# Mutating a minibinder against YbaK

YbaK is a bacterial Cys-tRNA(Pro)/Cys-tRNA(Cys) deacylase, an enzyme that removes cysteine from charged tRNA. The site considered here spans helices, strands and loops, and includes both hydrophobic and charged side chains.

Target sequence: MKKLPAHDFLDKHGIPYEVKTFSAETEKGAANVAAALGFRERQMIKTLIFETGEGEQLLVMVGADQHIKSGKLKKAAGSRNIKMASPEKVLEVTGYRIGSIPPFCWQPEGFRTIIEASLLEEEILGVGAGEWGNEILINPEQLVKASKAVPFDIVQPAE

Starting design, a helical minibinder of 76 residues: MKVEISDEEIEKAFKVIGDPSDEIAKNLKKSLPGMSYEELLEYLIDKYKKTKNKRYKRVLIAMIKYYKKKIKEEKQ

Predicted structure:
């Protein structure tokens, strides 16, 4: 298996993780990754880039089966205006394409990262490793350590 | 009655999260910019009291440690 920058980052910082691969022909989306790897959708993470009206970009993590409540995200970002960043901005800011963004290893100092607090209830989470077909399995507290994420309640209640 | 967080709990949380805890705590202030250090501490203690999730508690404790330190420094 080829080591990606995200793997090197975790190794350098002594952060434990497991690697899983899935077919590159898998349709994009964290729910499809969950199905391919045999995990619950909650356990595979959508790693999303948002932009505030003030021009700040931030990273947001929620489970594949969770939906961001915009009002809650605005409170967590400290901004009344927030939108998903364009694919072009995502590539510019992160160096990764949507669907493959690792939530660590690339952020400049002070970059804000938010994680849905209920994800800390899981025993293991899956995040993108920087290249489609590659998933990193990581304990939620280790994910917080690696990503420097602040936990907030940002999702719609489950139905 | 105010809940006291023991030095043992703080040490456990810091062993898991480590050095990034200070940056995580600073980023909370960016999200809640109108709050004083005392108000941020109260916010974190409230969340700590309300959650049963041990992992979330440890993240909260790490941030609590940061703000307790800041408040002490401000009063010296």
């Amino acid at each position: 298996m080829k080591k990606l920058p995200a793997h090197d980052f975790l190794d350098k910082h002594g952060i434990p993780y497991e690697v899983k691969t899935f077919s590159a022909e898998t349709e994009k989306g964290a729910a499809n990754v969950a199905a391919a790897l045999g995990f619950r959708e909650r356990q595979m993470i959508k790693t999303l880039i948002f932009e505030t009206g003030e021009g700040e970009q931030l990273l947001v993590m929620v489970g594949a089966d969770q939906h961001i409540k915009s009002g809650k995200l605005k409170k967590a970002a400290g901004s009344r205006n927030i939108k998903m960043a364009s694919p072009e901005k995502v590539l510019e800011v992160t160096g990764y394409r949507i669907g493959s963004i690792p939530p660590f290893c690339w952020q400049p100092e002070g970059f804000r990262t938010i994680i849905e607090a209920s994800l800390l209830e899981e025993e293991i989470l899956g995040v993108g490793a920087g290249e489609w077909g590659n998933e990193i399995l990581i304990n939620p507290e280790q994910l917080v350590k690696a990503s420097k994420a602040v936990p907030f309640d940002i999702v719609q209640p489950a139905e | 009655m105010k809940v006291e967080i023991s030095d043992e709990e703080i040490e456990k949380a810091f062993k898991v999260i480590g050095d990034p805890s200070d940056e995580i705590a600073k980023n909370l202030k960016k999200s809640l910019p109108g709050m004083s250090y005392e108000e941020l501490l109260e916010y974190l203690i409230d969340k700590y009291k309300k959650t049963k999730n041990k992992r979330y508690k440890r993240v909260l404790i790490a941030m609590i440690k940061y703000y307790k330190k800041k408040i002490k420094e401000e009063k010296q």

All structures and binding effects described here came from a structure prediction model, and none was measured in a lab. A script chose the mutations and applied them to the best design so far, called the template. Mutations always refer to the binder, and residues numbered above 100 always belong to the target.

## P20A

Pro20, in the binder's second helix, rested against target Lys145. With alanine in its place, predicted binding rose, and P20A entered the template. Ala20 kept the same contact, while binder Arg55 lost a salt bridge to Glu141. The contacts don't explain the gain, though alanine may suit the helix better.

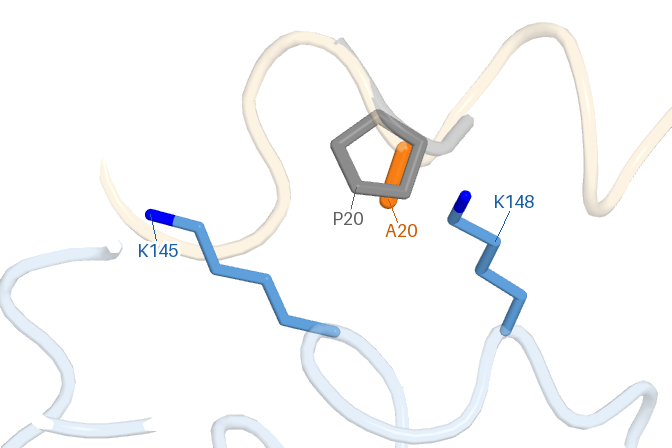
P20A near target Lys145 and Lys148, with the old side chain in gray, the new one in orange and target residues in blue. Each close-up shows one of several predicted models, with close polar atoms joined by dashes; a bond that most other predictions lack is treated as absent in the text.

## V16I

Val16, in the first helix, touched target Glu141. The predicted affinity of the V16I variant came out about even with the template, so valine stayed. Ile16 met the same glutamate, and its extra carbon found no new partner.

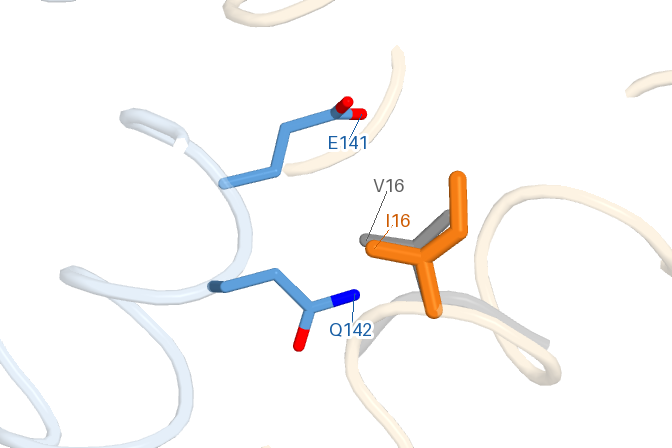
V16I beside target Glu141 and Gln142.

## V59D

Val59, in the fourth helix, sat against target Val144 and Pro151. For this binder, V59D severely hindered predicted binding and was discarded. The model could no longer place the binder with confidence, probably because a carboxylate is costly to bury against nonpolar side chains.

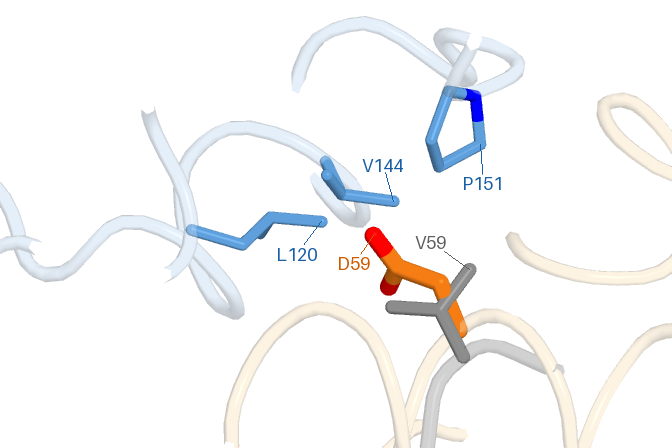
V59D laid onto the template's pose, near target Leu120, Val144 and Pro151.

## I24W

Ile24, in the second helix, nestled against target Val144, Lys148 and Val150. The model's call for I24W was that binding was sharply down, so isoleucine stayed. No reliable binding pose emerged, suggesting that tryptophan's double ring was too bulky for this space.

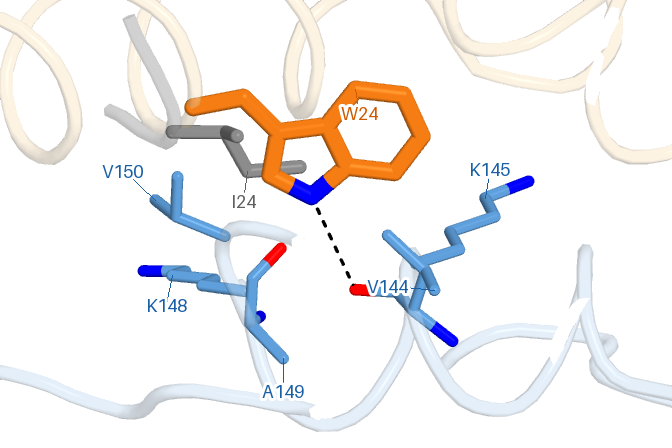
I24W among target Val144, Lys148 and Val150.

## L28M+R55Y

Leu28, in the second helix, contacted target Val150 and Phe152. Arg55, in the fourth, lay along Leu120, Pro140 and Glu141 and hydrogen-bonded to the Glu122 backbone. I'd call L28M+R55Y a predicted loser for binding, and it was dropped.

Met28 kept leucine's partners. Tyr55 touched Glu123, Asn139, Pro140 and Glu141 but gave up Leu120 and the backbone bond. Removing a positive charge among glutamates may have hurt, though neither mutation was tested alone.

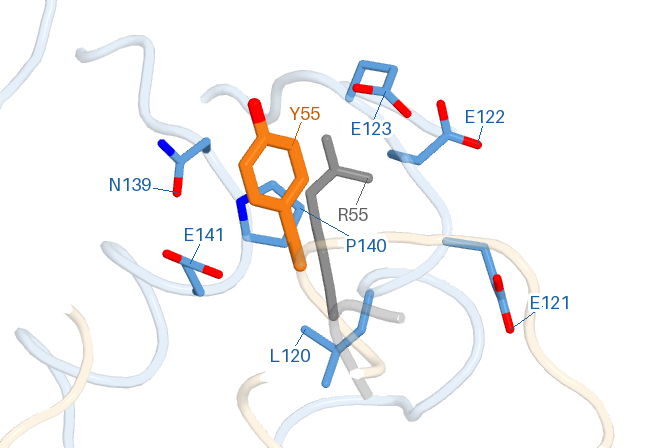
R55Y near target Leu120, Glu123, Pro140 and Glu141.

## I17F

Ile17, in the first helix, only grazed target Glu141, Val144 and Lys145. When phenylalanine was tried, modelled binding rose, and I17F joined the template. Phe17 packed against all three residues, so the larger ring probably filled space that isoleucine had left open along this target helix.

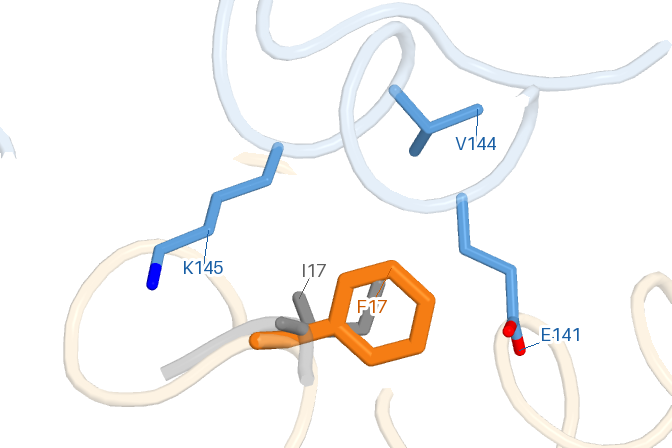
I17F beside target Glu141, Val144 and Lys145.

## S31N

Ser31, in the second helix, hydrogen-bonded to the target's Ala76 backbone and to Arg112, and touched Phe152. The S31N variant came out behind the template in predicted affinity and was set aside. Asn31 kept the Arg112 and Phe152 contacts but lost the bond to target Ala76, apparently with too little new packing to compensate.

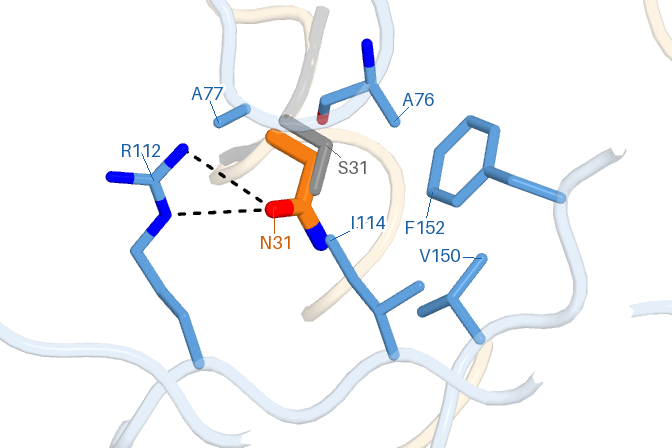
S31N near target Ala76, Arg112 and Phe152.

## A20E+Y43F

Ala20 touched target Lys145, while Tyr43, in the third helix, just brushed Phe152. For this binder, A20E+Y43F hindered predicted binding, and neither mutation was kept. Glu20 formed a salt bridge with Lys148, but binder Glu23 lost its own bridge to that lysine, and Phe43 remained peripheral. The new glutamate may merely have competed with its neighbor, although the lost tyrosine hydroxyl could also have mattered.

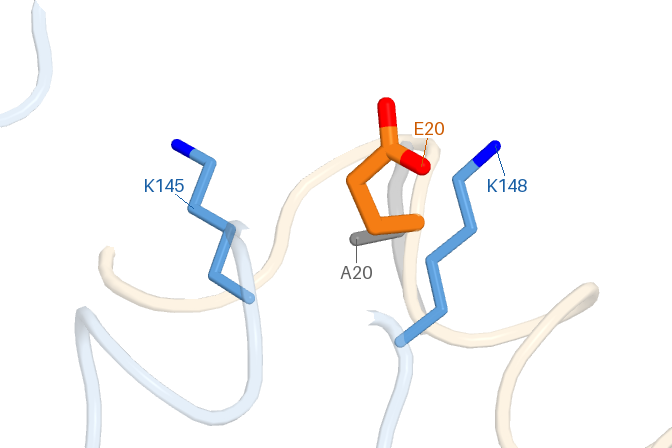
A20E beside target Lys145 and Lys148.

## F17Y

Phe17 lay against target Glu141, Val144 and Lys145. The computed call for F17Y was that binding was essentially flat, so the template kept phenylalanine. Tyr17 preserved the packing and added a hydrogen bond to Glu141. Such bonds often gain little, because both partners must give up bonds to water.

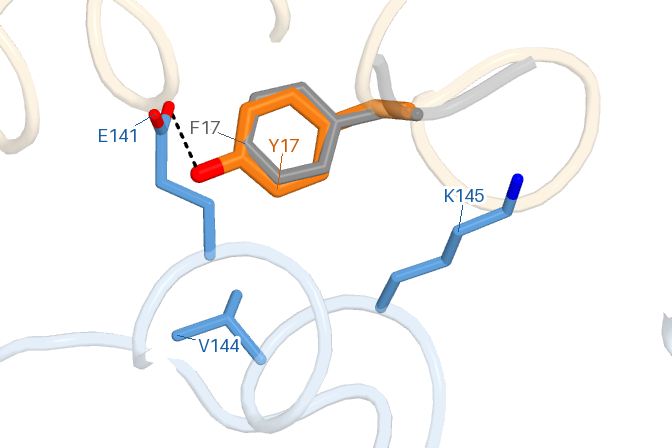
F17Y beside target Glu141, Val144 and Lys145.

## S31D+Y56T

Ser31 bonded to target Ala76 and Arg112, while Tyr56, in the fourth helix, covered Ala117, Leu120 and Pro151. I'd call S31D+Y56T a heavy loser for predicted binding, and the template stood. The model found no convincing arrangement of the complex. A charge beside Phe152, the loss of tyrosine's broad ring, or both could have been responsible.

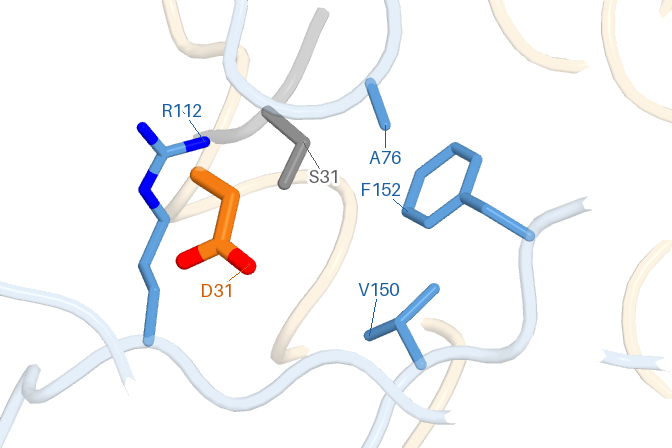
S31D near target Ala76, Arg112, Val150 and Phe152.

## V16S+F17Y+I24V

Val16 touched target Glu141, Phe17 spanned Glu141, Val144 and Lys145, and Ile24 leaned on Lys148. With V16S+F17Y+I24V, predicted binding dropped steeply, and the variant was discarded. Its placement on the target was uncertain. Since F17Y alone had been neutral, suspicion falls on the reduced hydrophobic bulk at positions 16 and 24.

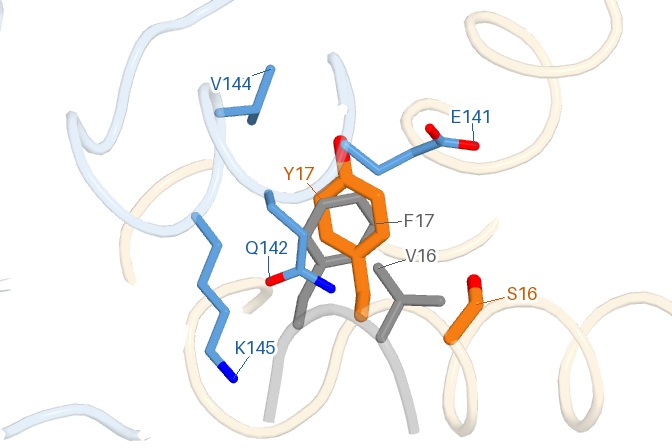
F17Y and V16S near target Glu141, Gln142, Val144 and Lys145.

## R58V

Arg58, in the fourth helix, formed a salt bridge with target Glu141. The predicted affinity of R58V came out far behind the template's, so arginine stayed. Val58 made no consistent target contact, and binder Phe17 and Ala20 each lost some packing. Binder Arg55 picked up a bridge to Glu141, but that was apparently no substitute.

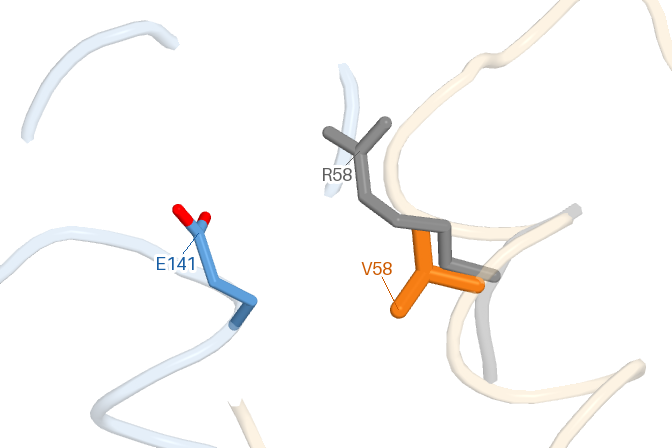
R58V opposite target Glu141.

## V16I+R55K

Val16 touched target Glu141. Arg55 lay against Leu120 and Glu141, bonded to the Leu120 and Glu122 backbones, and formed a salt bridge with Glu123. For this binder, V16I+R55K helped predicted binding, and both mutations entered the template.

Lys55 retained arginine's interactions except the Leu120 hydrogen bond, and Ile16 added a backbone hydrogen bond to Lys145. Binder Ile24 and Val59 gained contacts with Val144 and Leu120, respectively. V16I had been neutral on an earlier template, so lysine, or the pair together, may have let the helices settle more snugly.

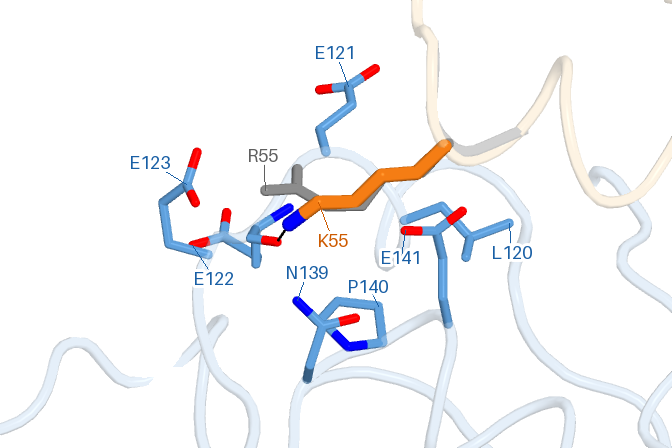
R55K among target Leu120, Glu122, Glu123 and Glu141.

## F17M+N27T+L32S

Phe17 covered target Glu141, Val144 and Lys145. Asn27, in the second helix, bonded to the Lys148 backbone, and loop residue Leu32 skimmed target Lys75 and Phe152. The model's call for F17M+N27T+L32S was that binding was far down, and none of the three was kept.

Met17 reached only Glu141, Thr27 traded the hydrogen bond for contact with Arg112 and Val150, and Ser32 had no lasting partner. Losing the ring or the backbone bond could explain the fall, but the effects can't be separated.

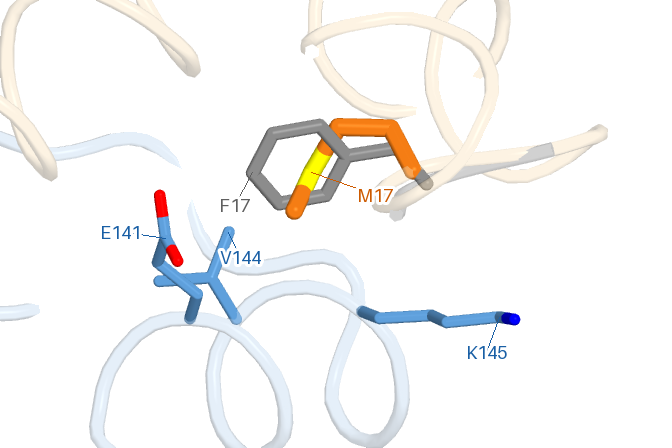
F17M beside target Glu141, Val144 and Lys145.

## F17Y+S31I+K68Q

Phe17 still lay on target Glu141, Val144 and Lys145, and Ser31 still bonded to target Ala76 and Arg112. Lys68, in the fourth helix, had no regular contact with YbaK. I'd call F17Y+S31I+K68Q a predicted winner for binding, and it became the template.

Ile31 exchanged serine's hydrogen bonds for packing against Arg112, Ile114, Val150 and Phe152, and binder Leu32 settled onto Phe152. Tyr17 again bonded to Glu141, while Gln68 stayed out of the interface. Given the earlier neutral result for F17Y, hydrophobic packing by Ile31 is a plausible explanation, though no variant isolated it.

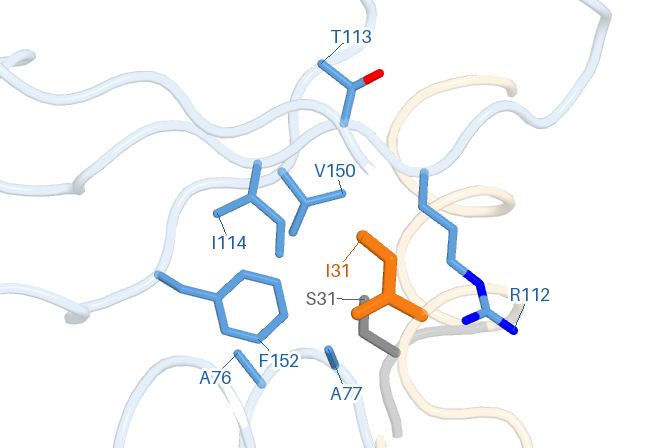
S31I near target Arg112, Ile114, Val150 and Phe152.

## N53D

Asn53, in the loop before the fourth helix, touched target Leu120 and Glu121. When aspartate was tried, computed binding dropped sharply, so asparagine stayed. The model could not settle on a bound position. Because the two side chains are similar in shape, the likely cause is repulsion from Glu121, Glu122 and Glu123.

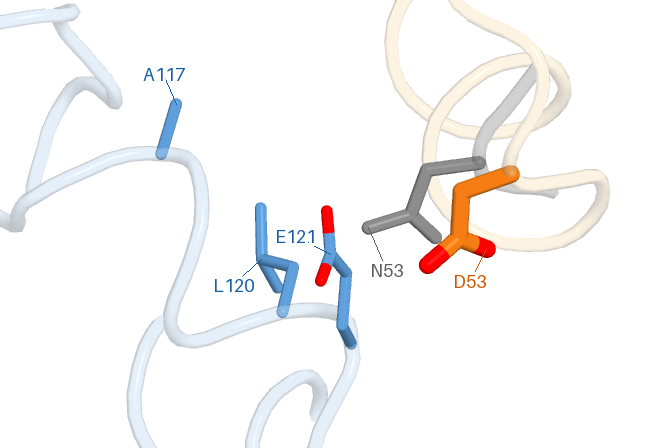
N53D laid onto the template's pose, near target Ala117, Leu120 and Glu121.

## I31D

Ile31 sat against target Arg112, Ile114, Val150 and Phe152. The I31D variant came out far behind the template in predicted affinity and was rejected. It yielded no trustworthy pose. Even with Arg112 nearby, this largely hydrophobic patch seems a poor home for a negative charge.

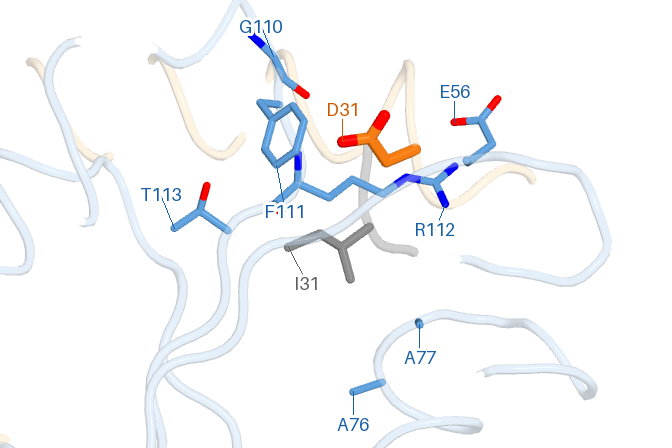
I31D laid onto the template's pose, near target Ala76, Gly110 and Arg112.

## The final design

The best design carried V16I+I17Y+P20A+S31I+R55K+K68Q. Its predicted binding was far better than the starting design's, and its interface was modelled with confidence.

Final sequence: MKVEISDEEIEKAFKIYGDASDEIAKNLKKILPGMSYEELLEYLIDKYKKTKNKKYKRVLIAMIKYYQKKIKEEKQ

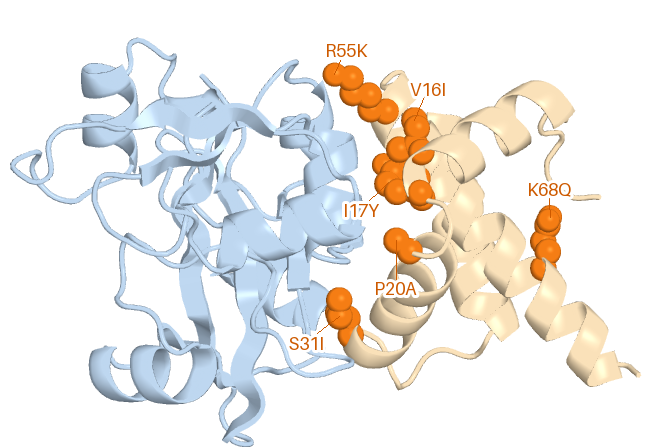
The final complex, with YbaK in pale blue, the binder in pale orange and side chains that differ from the start as orange spheres.

## What YbaK wants from a binder

The predictions favor a hydrophobic center with well-fitted side chains. On the binder, that means an aromatic ring at position 17 against target Glu141, Val144 and Lys145, with isoleucine at 24 and valine at 59 nearby. In the best design, Leu28 and Ile31 also covered target Val150 and Phe152, while Tyr56 covered Ala117, Leu120 and Pro151. Alanine was preferred to proline at 20.

Around that center, the predictions favor charges that complement the target's glutamates: Arg58 for Glu141, a positive residue such as lysine at 55 for Glu123, and neutral Asn53 beside Glu121. They argue against aspartate at 31, 53 or 59, tryptophan at 24, and trading Arg58 for a short nonpolar side chain. An added hydrogen bond or salt bridge did not reliably improve predicted binding, so each is best weighed against the contacts it displaces.